A binder for this HEPN domain-containing protein faces a chemical problem: the site is mostly helical, and it mixes oily side chains with charged ones. Covering the oily groups shelters them from water, but burying a charge without a partner costs energy.

Target sequence: MSVTSNQILDTARLCLSENIESGFRSAISRAYYSMLHESISSLTAIPHFTHEHHKNTVGYMSTPSECKSEPYPTNTLKSLAFVLRQWRDARNEADYDLTNVTVSKEMGQDAIEAAELYFERWEQLKSARAS

Starting binder, an 83-residue minibinder: MFASRKNARKFLFFMKDAYKKNDPVLAMILIALFLHHARKYFSRKEGRDEKERERAKKFIKILKKLLRELRERRRRRRRRRRR

Predicted starting complex, target first:
């Protein structure tokens, strides 16, 4: 493994520290990808997707008939899927809406804090599985 | 503040469920998400009157305080478990 999800989040923090709007936008983007990859690495039975990893990961986590084989409660996976999708939308705005959206440092910091909590919830899920 | 009523209803459902199950980390995740949407609402150019902007600022301040308090309680519980 060359890069971990935590290292992607470290890059988000570096981007935020640039103190310019493009850095704040990049921080949101990196925070989202850190949450996506933490989810993928933590799931145990997710199919190997060849494309559309964002959509297919959210769809898998939000669909009990698909994720019921996971060692995690399906209602918790659904709630995390909802969160992940919302941050995907924030990433889309940050990456692609250069004219109608202004991104503040606080919005970048919010995304990083959300990713930290998202990682903590996954750590709880993985620890409960081991019990 | 959410883009659709469907998303707002989902947020409330997951928030109620997190509280019923005593899931404070998920509750904090949902509060952080709502804070993001509140900030986005406030940052829009569209004609918000001054009273609405002031209410939004107060609401954002309350959410930040709540999130900070919940994270502090979480930190104390993690410290006690180590001991």

All structures and binding outcomes here come from computation, not measurement. Each candidate alters the current lead, initially the starting binder. Changed residues belong to the binder, and the partners they touch belong to the target.

## Candidate 1

Problem: What happens to binding with Ala8→Glu/Phe14→Leu/His36→Tyr/Arg71→Lys? Ala8 has no steady partner, Phe14 touches Lys78, Ser79 and Phe82, His36 meets Trp87 and Ala90, and Arg71 pairs with Glu116.

Solution: It likely stays put, and the lead stands. Tyr36 adds Ile28, Met107 and Asp110, Leu14 loses Lys78, and Lys71 switches to Glu113. Gains and losses may cancel.

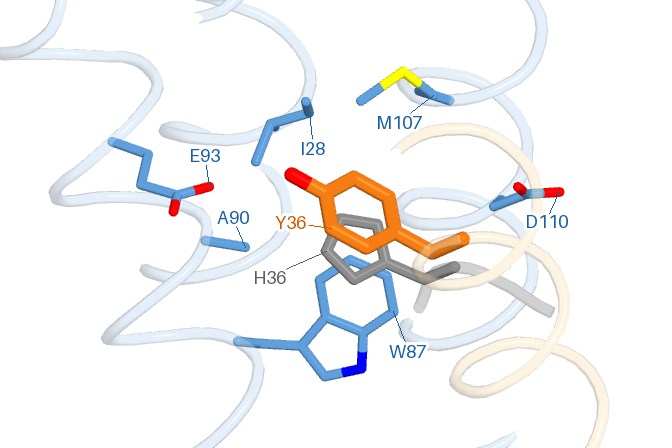
His36→Tyr near the target's Ile28, Trp87 and Met107, with the old side chain gray, the new orange and target residues blue. Dashes in these pictures mark polar contacts in a single prediction; the text counts only contacts that most of the models share.

## Candidate 2

Problem: Does Phe14→Leu/Leu26→Ala help or hurt? Both original residues touch Ser79, and Phe14 also covers Lys78 and Phe82.

Solution: It is predicted to hurt. Leu14 loses Lys78, Ala26 leaves Ser79, and the binder's Phe11 and Leu30 slip off Phe82. Smaller side chains probably leave this patch underfilled.

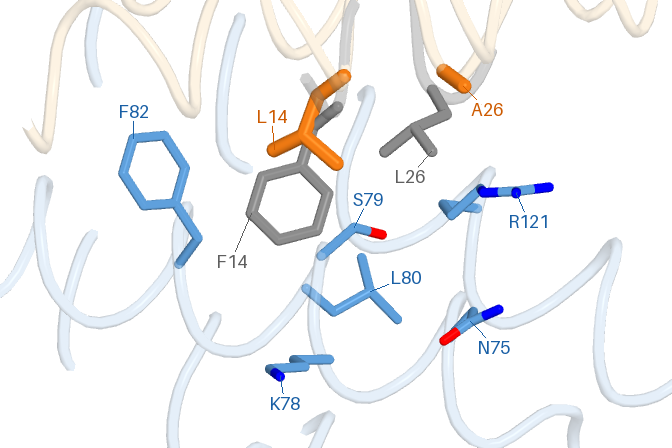
Phe14→Leu/Leu26→Ala near the target's Lys78, Ser79 and Phe82.

## Candidate 3

Problem: What does Leu33→Asn/His37→Leu/Arg39→Asn/Lys40→Trp do to the interaction? On the second helix, Leu33 lies against Phe82, Gln86 and Trp87, His37 hydrogen-bonds to Gln86, and Arg39 and Lys40 form salt bridges with Asp110 and Glu93.

Solution: It likely loosens it. Asn33 keeps only Gln86, Leu37 cannot hydrogen-bond through its side chain, and both bridges go. Trp40 reaches Ile28, Val101 and Met107, apparently without compensating.

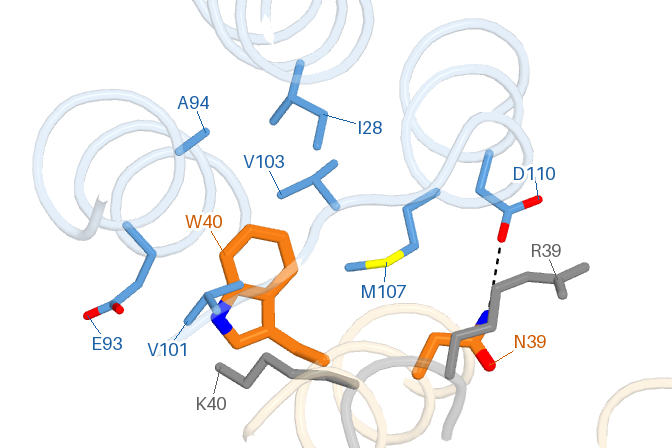
Lys40→Trp/Arg39→Asn near the target's Glu93, Met107 and Asp110.

## Candidate 4

Problem: How does Lys10→Gly/Phe11→Val/Leu33→Met/Lys40→Ala rate: helpful, harmful or neutral? Lys10, Phe11 and Leu33 surround Phe82, while Lys40 pairs with Glu93.

Solution: Harmful, by prediction. Val11 and Met33 keep their partners, but Gly10 hardly reaches Phe82 and Ala40 gives up the salt bridge. Those losses may matter, as may glycine's tendency to weaken helices.

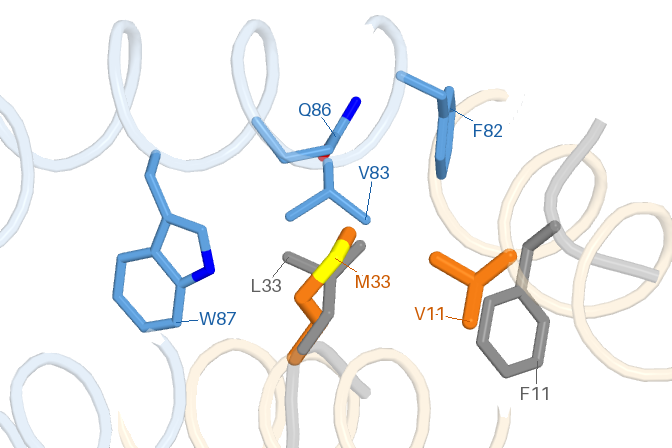
Leu33→Met/Phe11→Val near the target's Phe82, Gln86 and Trp87.

## Candidate 5

Problem: What happens to binding with Ala32→Pro/Arg78→Met? Ala32 rests on Ala114, and Arg78 grazes Glu120.

Solution: It likely goes down. Pro32 keeps Ala114 and adds Asp110, while Met78 has no steady partner. Proline lacks the backbone hydrogen a helix needs, so strain is a plausible cause.

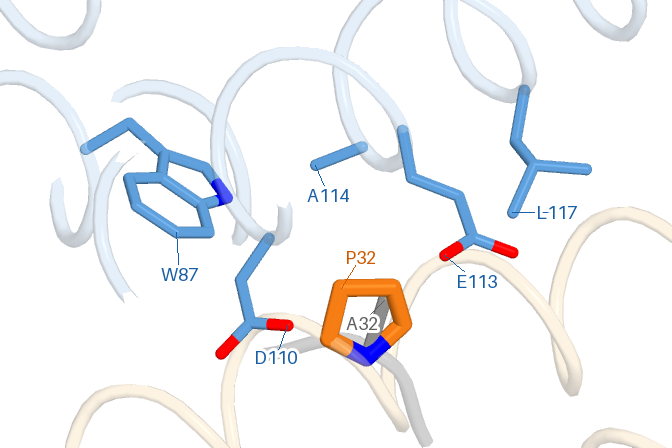
Ala32→Pro near the target's Asp110 and Ala114.

## Candidate 6

Problem: Does Phe11→Val/Lys21→Ser/Leu33→Ser/His36→Met help or hurt? Phe11 touches Phe82, Lys21 brushes Asn75, and Leu33 and His36 share Trp87.

Solution: It hurts predicted binding badly. Val11 and Met36 keep their contacts, and Ser21 has none. Ser33 hydrogen-bonds to Trp87 but abandons Phe82 and Gln86, probably a poor trade for leucine's oily bulk.

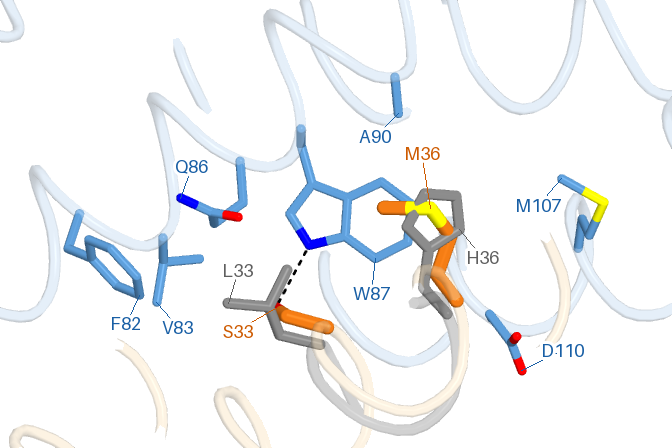
His36→Met/Leu33→Ser near the target's Phe82, Trp87 and Ala90.

## Candidate 7

Problem: What does Met1→Gly/Arg74→Asp do to the interaction? Met1 has no steady partner, and Arg74, on the third helix, pairs with Glu120.

Solution: Nothing notable; the modelled interaction holds, and the lead stands. Asp74 puts a negative charge beside Glu120, so the original salt bridge seems dispensable, perhaps because water screens it.

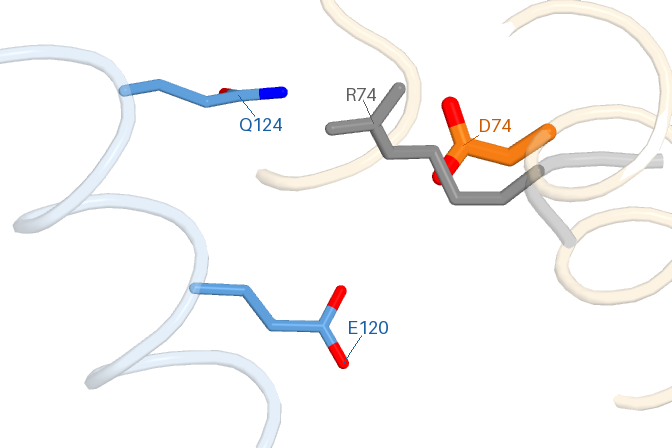
Arg74→Asp near the target's Glu120 and Gln124.

## Candidate 8

Problem: How does Leu30→Glu/Leu33→Met/Leu35→Trp/Arg74→Ala rate? Leu30 and Leu33 touch Phe82, Leu35 meets Asp110, and Arg74 pairs with Glu120.

Solution: Very harmful, by prediction. Met33 keeps its partners, Trp35 only skims Asp110, and Ala74 loses the bridge. Glu30 leaves Phe82 and carries an unpaired charge near oily Val83, making it a leading suspect.

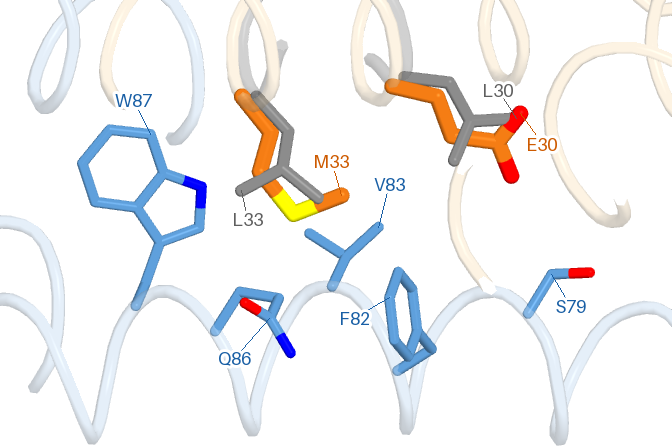
Leu33→Met/Leu30→Glu near the target's Ser79, Phe82 and Val83.

## Candidate 9

Problem: What happens to binding with Phe14→Leu/Asp23→Met/Ile29→Phe/Lys40→Arg? Phe14 covers Lys78, Ser79 and Phe82. Asp23 pairs with Arg121 and Lys40 with Glu93, while Ile29 nestles among Val83, Leu117, Tyr118 and Arg121.

Solution: It likely falls sharply. Arg40 keeps its bridge, but Met23 cannot. Phe29 reaches further, to the target's Met35 and Leu80, while the binder's Leu26, Leu30 and Leu33 lose contacts. The ring may wedge the helices apart.

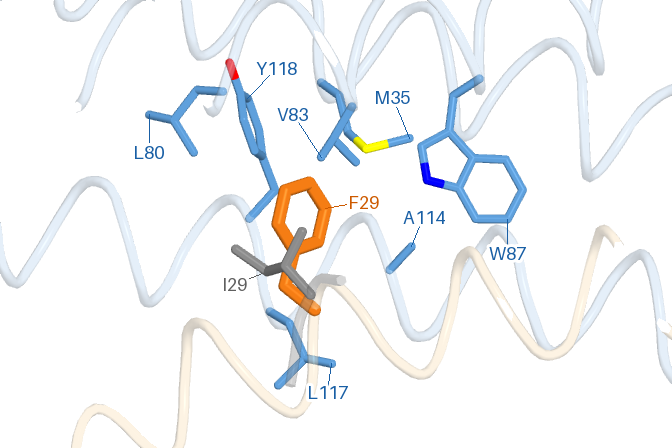
Ile29→Phe among the target's Met35, Leu80, Val83 and Tyr118.

## Candidate 10

Problem: Does Asp23→Glu/Ile29→Lys/Leu30→Tyr/Ala32→Val help or hurt? Asp23 pairs with Arg121, Ile29 fills the pocket beside it, Leu30 touches Phe82, and Ala32 meets Ala114.

Solution: It is expected to hurt greatly. Glu23 retains the bridge, Val32 gains neighbors, and Tyr30 trades Phe82 for Ser79 and Val83. Lys29 loses Leu117 and Tyr118 and sits near positive Arg121, probably the worst mismatch.

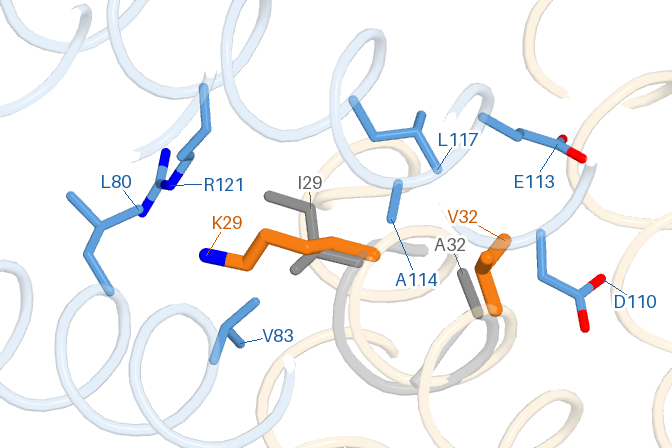
Ile29→Lys/Ala32→Val near the target's Val83, Ala114 and Arg121.

## Candidate 11

Problem: What does Phe2→Met/Phe14→Tyr/Ile29→Glu/Lys40→Ile do to the interaction? Phe2 grazes Phe82 and Gln86, Phe14 reaches Lys78, Ile29 occupies its pocket, and Lys40 pairs with Glu93.

Solution: It likely loosens it. Glu29 keeps the pocket contacts and pairs with Arg121, but the binder's Asp23 loses that bridge. Tyr14 loses Lys78, and Ile40 cannot form a salt bridge. Burying glutamate may cost more than its pairing returns.

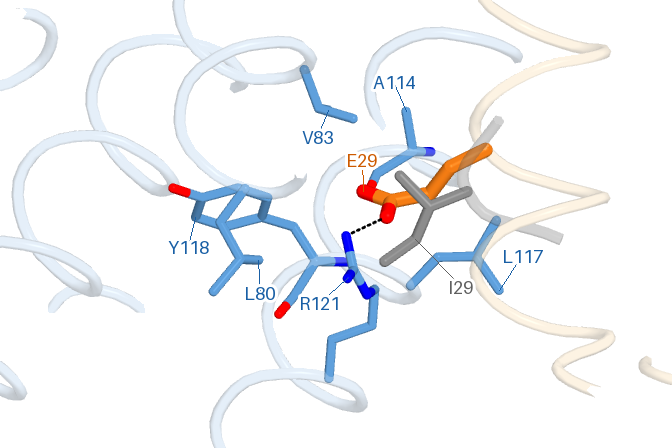
Ile29→Glu among the target's Val83, Tyr118 and Arg121.

## Candidate 12

Problem: How does Phe11→Leu/Ala32→Thr/His36→Tyr/Ser43→Gly rate? Phe11 touches Phe82, Ala32 meets Ala114, His36 lies against Trp87 and Ala90, and Ser43 brushes Thr102.

Solution: Helpful, by prediction, and all four changes enter the current lead. Leu11 keeps Phe82, Thr32 adds Glu113, and Gly43 has no steady partner. Tyr36 adds Ile28, Met107 and a backbone hydrogen bond with Asp110. Fuller packing may explain the gain, though Tyr36 also appeared in neutral candidate 1 and cannot take sole credit.

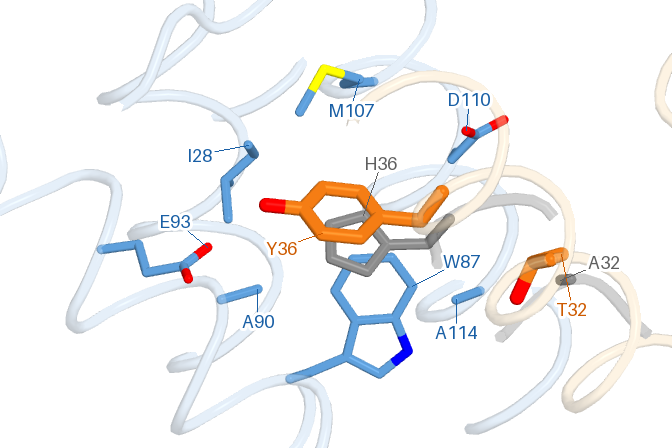
His36→Tyr/Ala32→Thr near the target's Trp87, Met107 and Ala114.

## Candidate 13

Problem: What happens to binding with Lys10→Phe/Leu35→Met/Arg39→Pro/Arg44→Gln? Lys10 touches Phe82, and Leu35 and Arg44 graze Asp110 and Asn100 respectively. Arg39 lies along Glu106 and Met107 and pairs with Asp110.

Solution: It likely plunges. Phe10 keeps Phe82, but Pro39 loses every partner, and the binder's Tyr36 loses its hydrogen bond. Proline probably both removes an anchor and distorts the helix.

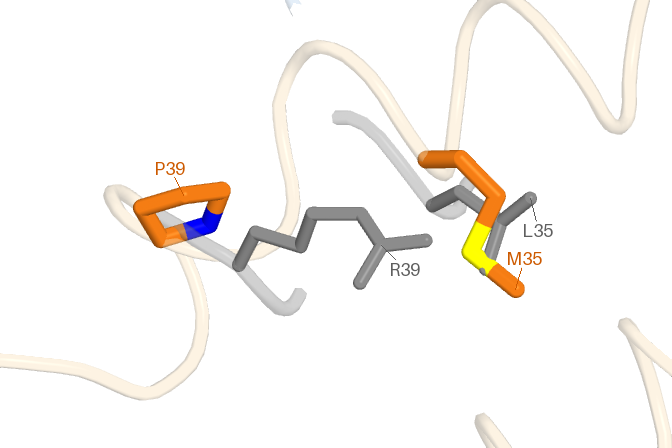
Arg39→Pro/Leu35→Met, with the old binder overlaid on the new pose and no target residue near enough to draw.

## Candidate 14

Problem: Does Leu26→Phe/Leu35→Met/Tyr36→Phe/Arg39→Gln help or hurt? Leu26 touches Ser79, Leu35 skims Asp110, Tyr36 spans Ile28, Trp87 and Met107, and Arg39 pairs with Asp110.

Solution: It is predicted to hurt. Phe36 preserves tyrosine's contacts, Met35 leans on Asp110, and Phe26 adds Leu80 and Val83. Gln39 loses the salt bridge, a plausible cause alongside crowding from Phe26.

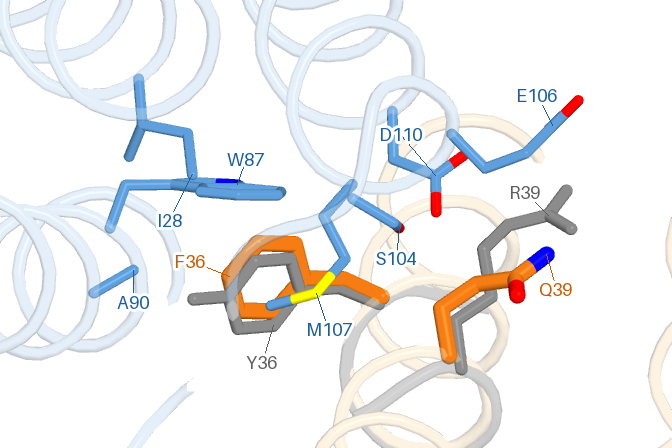
Tyr36→Phe/Arg39→Gln near the target's Trp87, Met107 and Asp110.

## Candidate 15

Problem: What does Tyr36→Ser/Arg44→Gln do to the interaction? Tyr36 touches Ile28, Trp87, Ala90, Met107 and Asp110, while Arg44 brushes Asn100.

Solution: It likely loosens it. Gln44 gains a hydrogen bond to the backbone of Thr102, but Ser36 retains only Trp87. Removing the ring probably leaves a hollow.

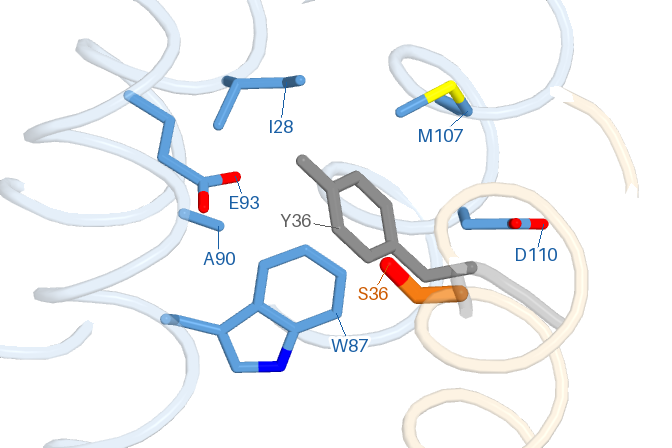
Tyr36→Ser near the target's Ile28, Trp87 and Met107.

## Candidate 16

Problem: How does Val25→Pro/Thr32→Lys rate? Val25 touches Leu117, Glu120 and Arg121, and Thr32 meets Glu113 and Ala114.

Solution: Harmful, by prediction. Lys32 pairs with Asp110 and Glu113 but leaves Ala114, Pro25 loses Leu117, and the binder's Tyr36 loses Asp110. The new salt bridges apparently cannot replace close packing.

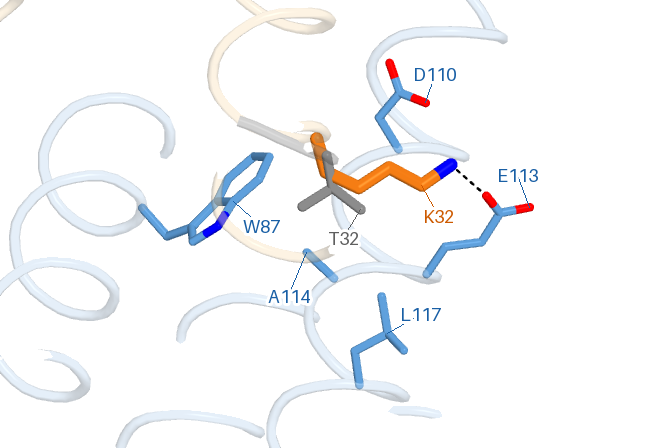
Thr32→Lys near the target's Asp110, Glu113 and Ala114.

## Candidate 17

Problem: What happens to binding with Phe42→Leu/Arg74→Tyr? Phe42 has no steady partner, and Arg74 pairs with Glu120.

Solution: It likely goes up, and both changes are kept. Tyr74 lies against Glu120 and hydrogen-bonds to it and Gln124, perhaps a snugger fit than flexible arginine. Leu42 stays off the target, though it could contribute indirectly.

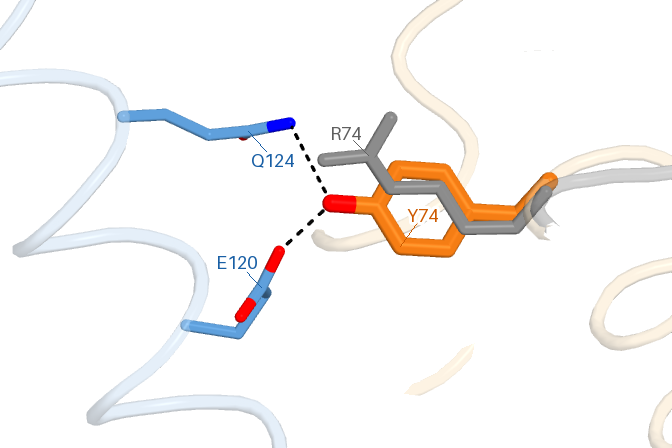
Arg74→Tyr near the target's Glu120 and Gln124.

## What this target wants

Candidate 17 is the best design overall, predicted to bind better than the start. It carries Phe11→Leu/Ala32→Thr/His36→Tyr/Phe42→Leu/Ser43→Gly/Arg74→Tyr.

Final sequence: MFASRKNARKLLFFMKDAYKKNDPVLAMILITLFLYHARKYLGRKEGRDEKERERAKKFIKILKKLLRELRERYRRRRRRRRR

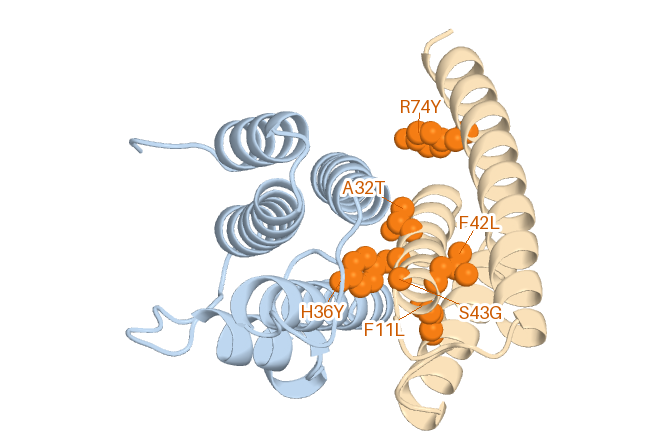
The whole final complex, with the target pale blue, the binder pale orange and changed side chains as orange spheres.

Because changes came in groups, lessons about single positions are inferences. The predictions favor an unbroken second helix with an oily face: Ile29 against the target's Val83, Leu117 and Tyr118, Leu33 against Val83 and Trp87, and an aromatic ring at 36 reaching Trp87 and Met107. Position 32 suits a compact residue beside the target's Ala114, while the binder's Leu11, Phe14, Leu26 and Leu30 cover the target's Ser79 and Phe82.

Around this core, the predictions favor complementary charges: the binder's Asp23, Arg39 and Lys40 opposite Arg121, Asp110 and Glu93. Position 74 needs no charge, and tyrosine there suits the target's Glu120 and Gln124.

They disfavor proline in the second helix, charges at 29 or 30, a large ring at 29, and small polar residues at 33 or 36. An added salt bridge or hydrogen bond is not expected to make up for a disrupted core.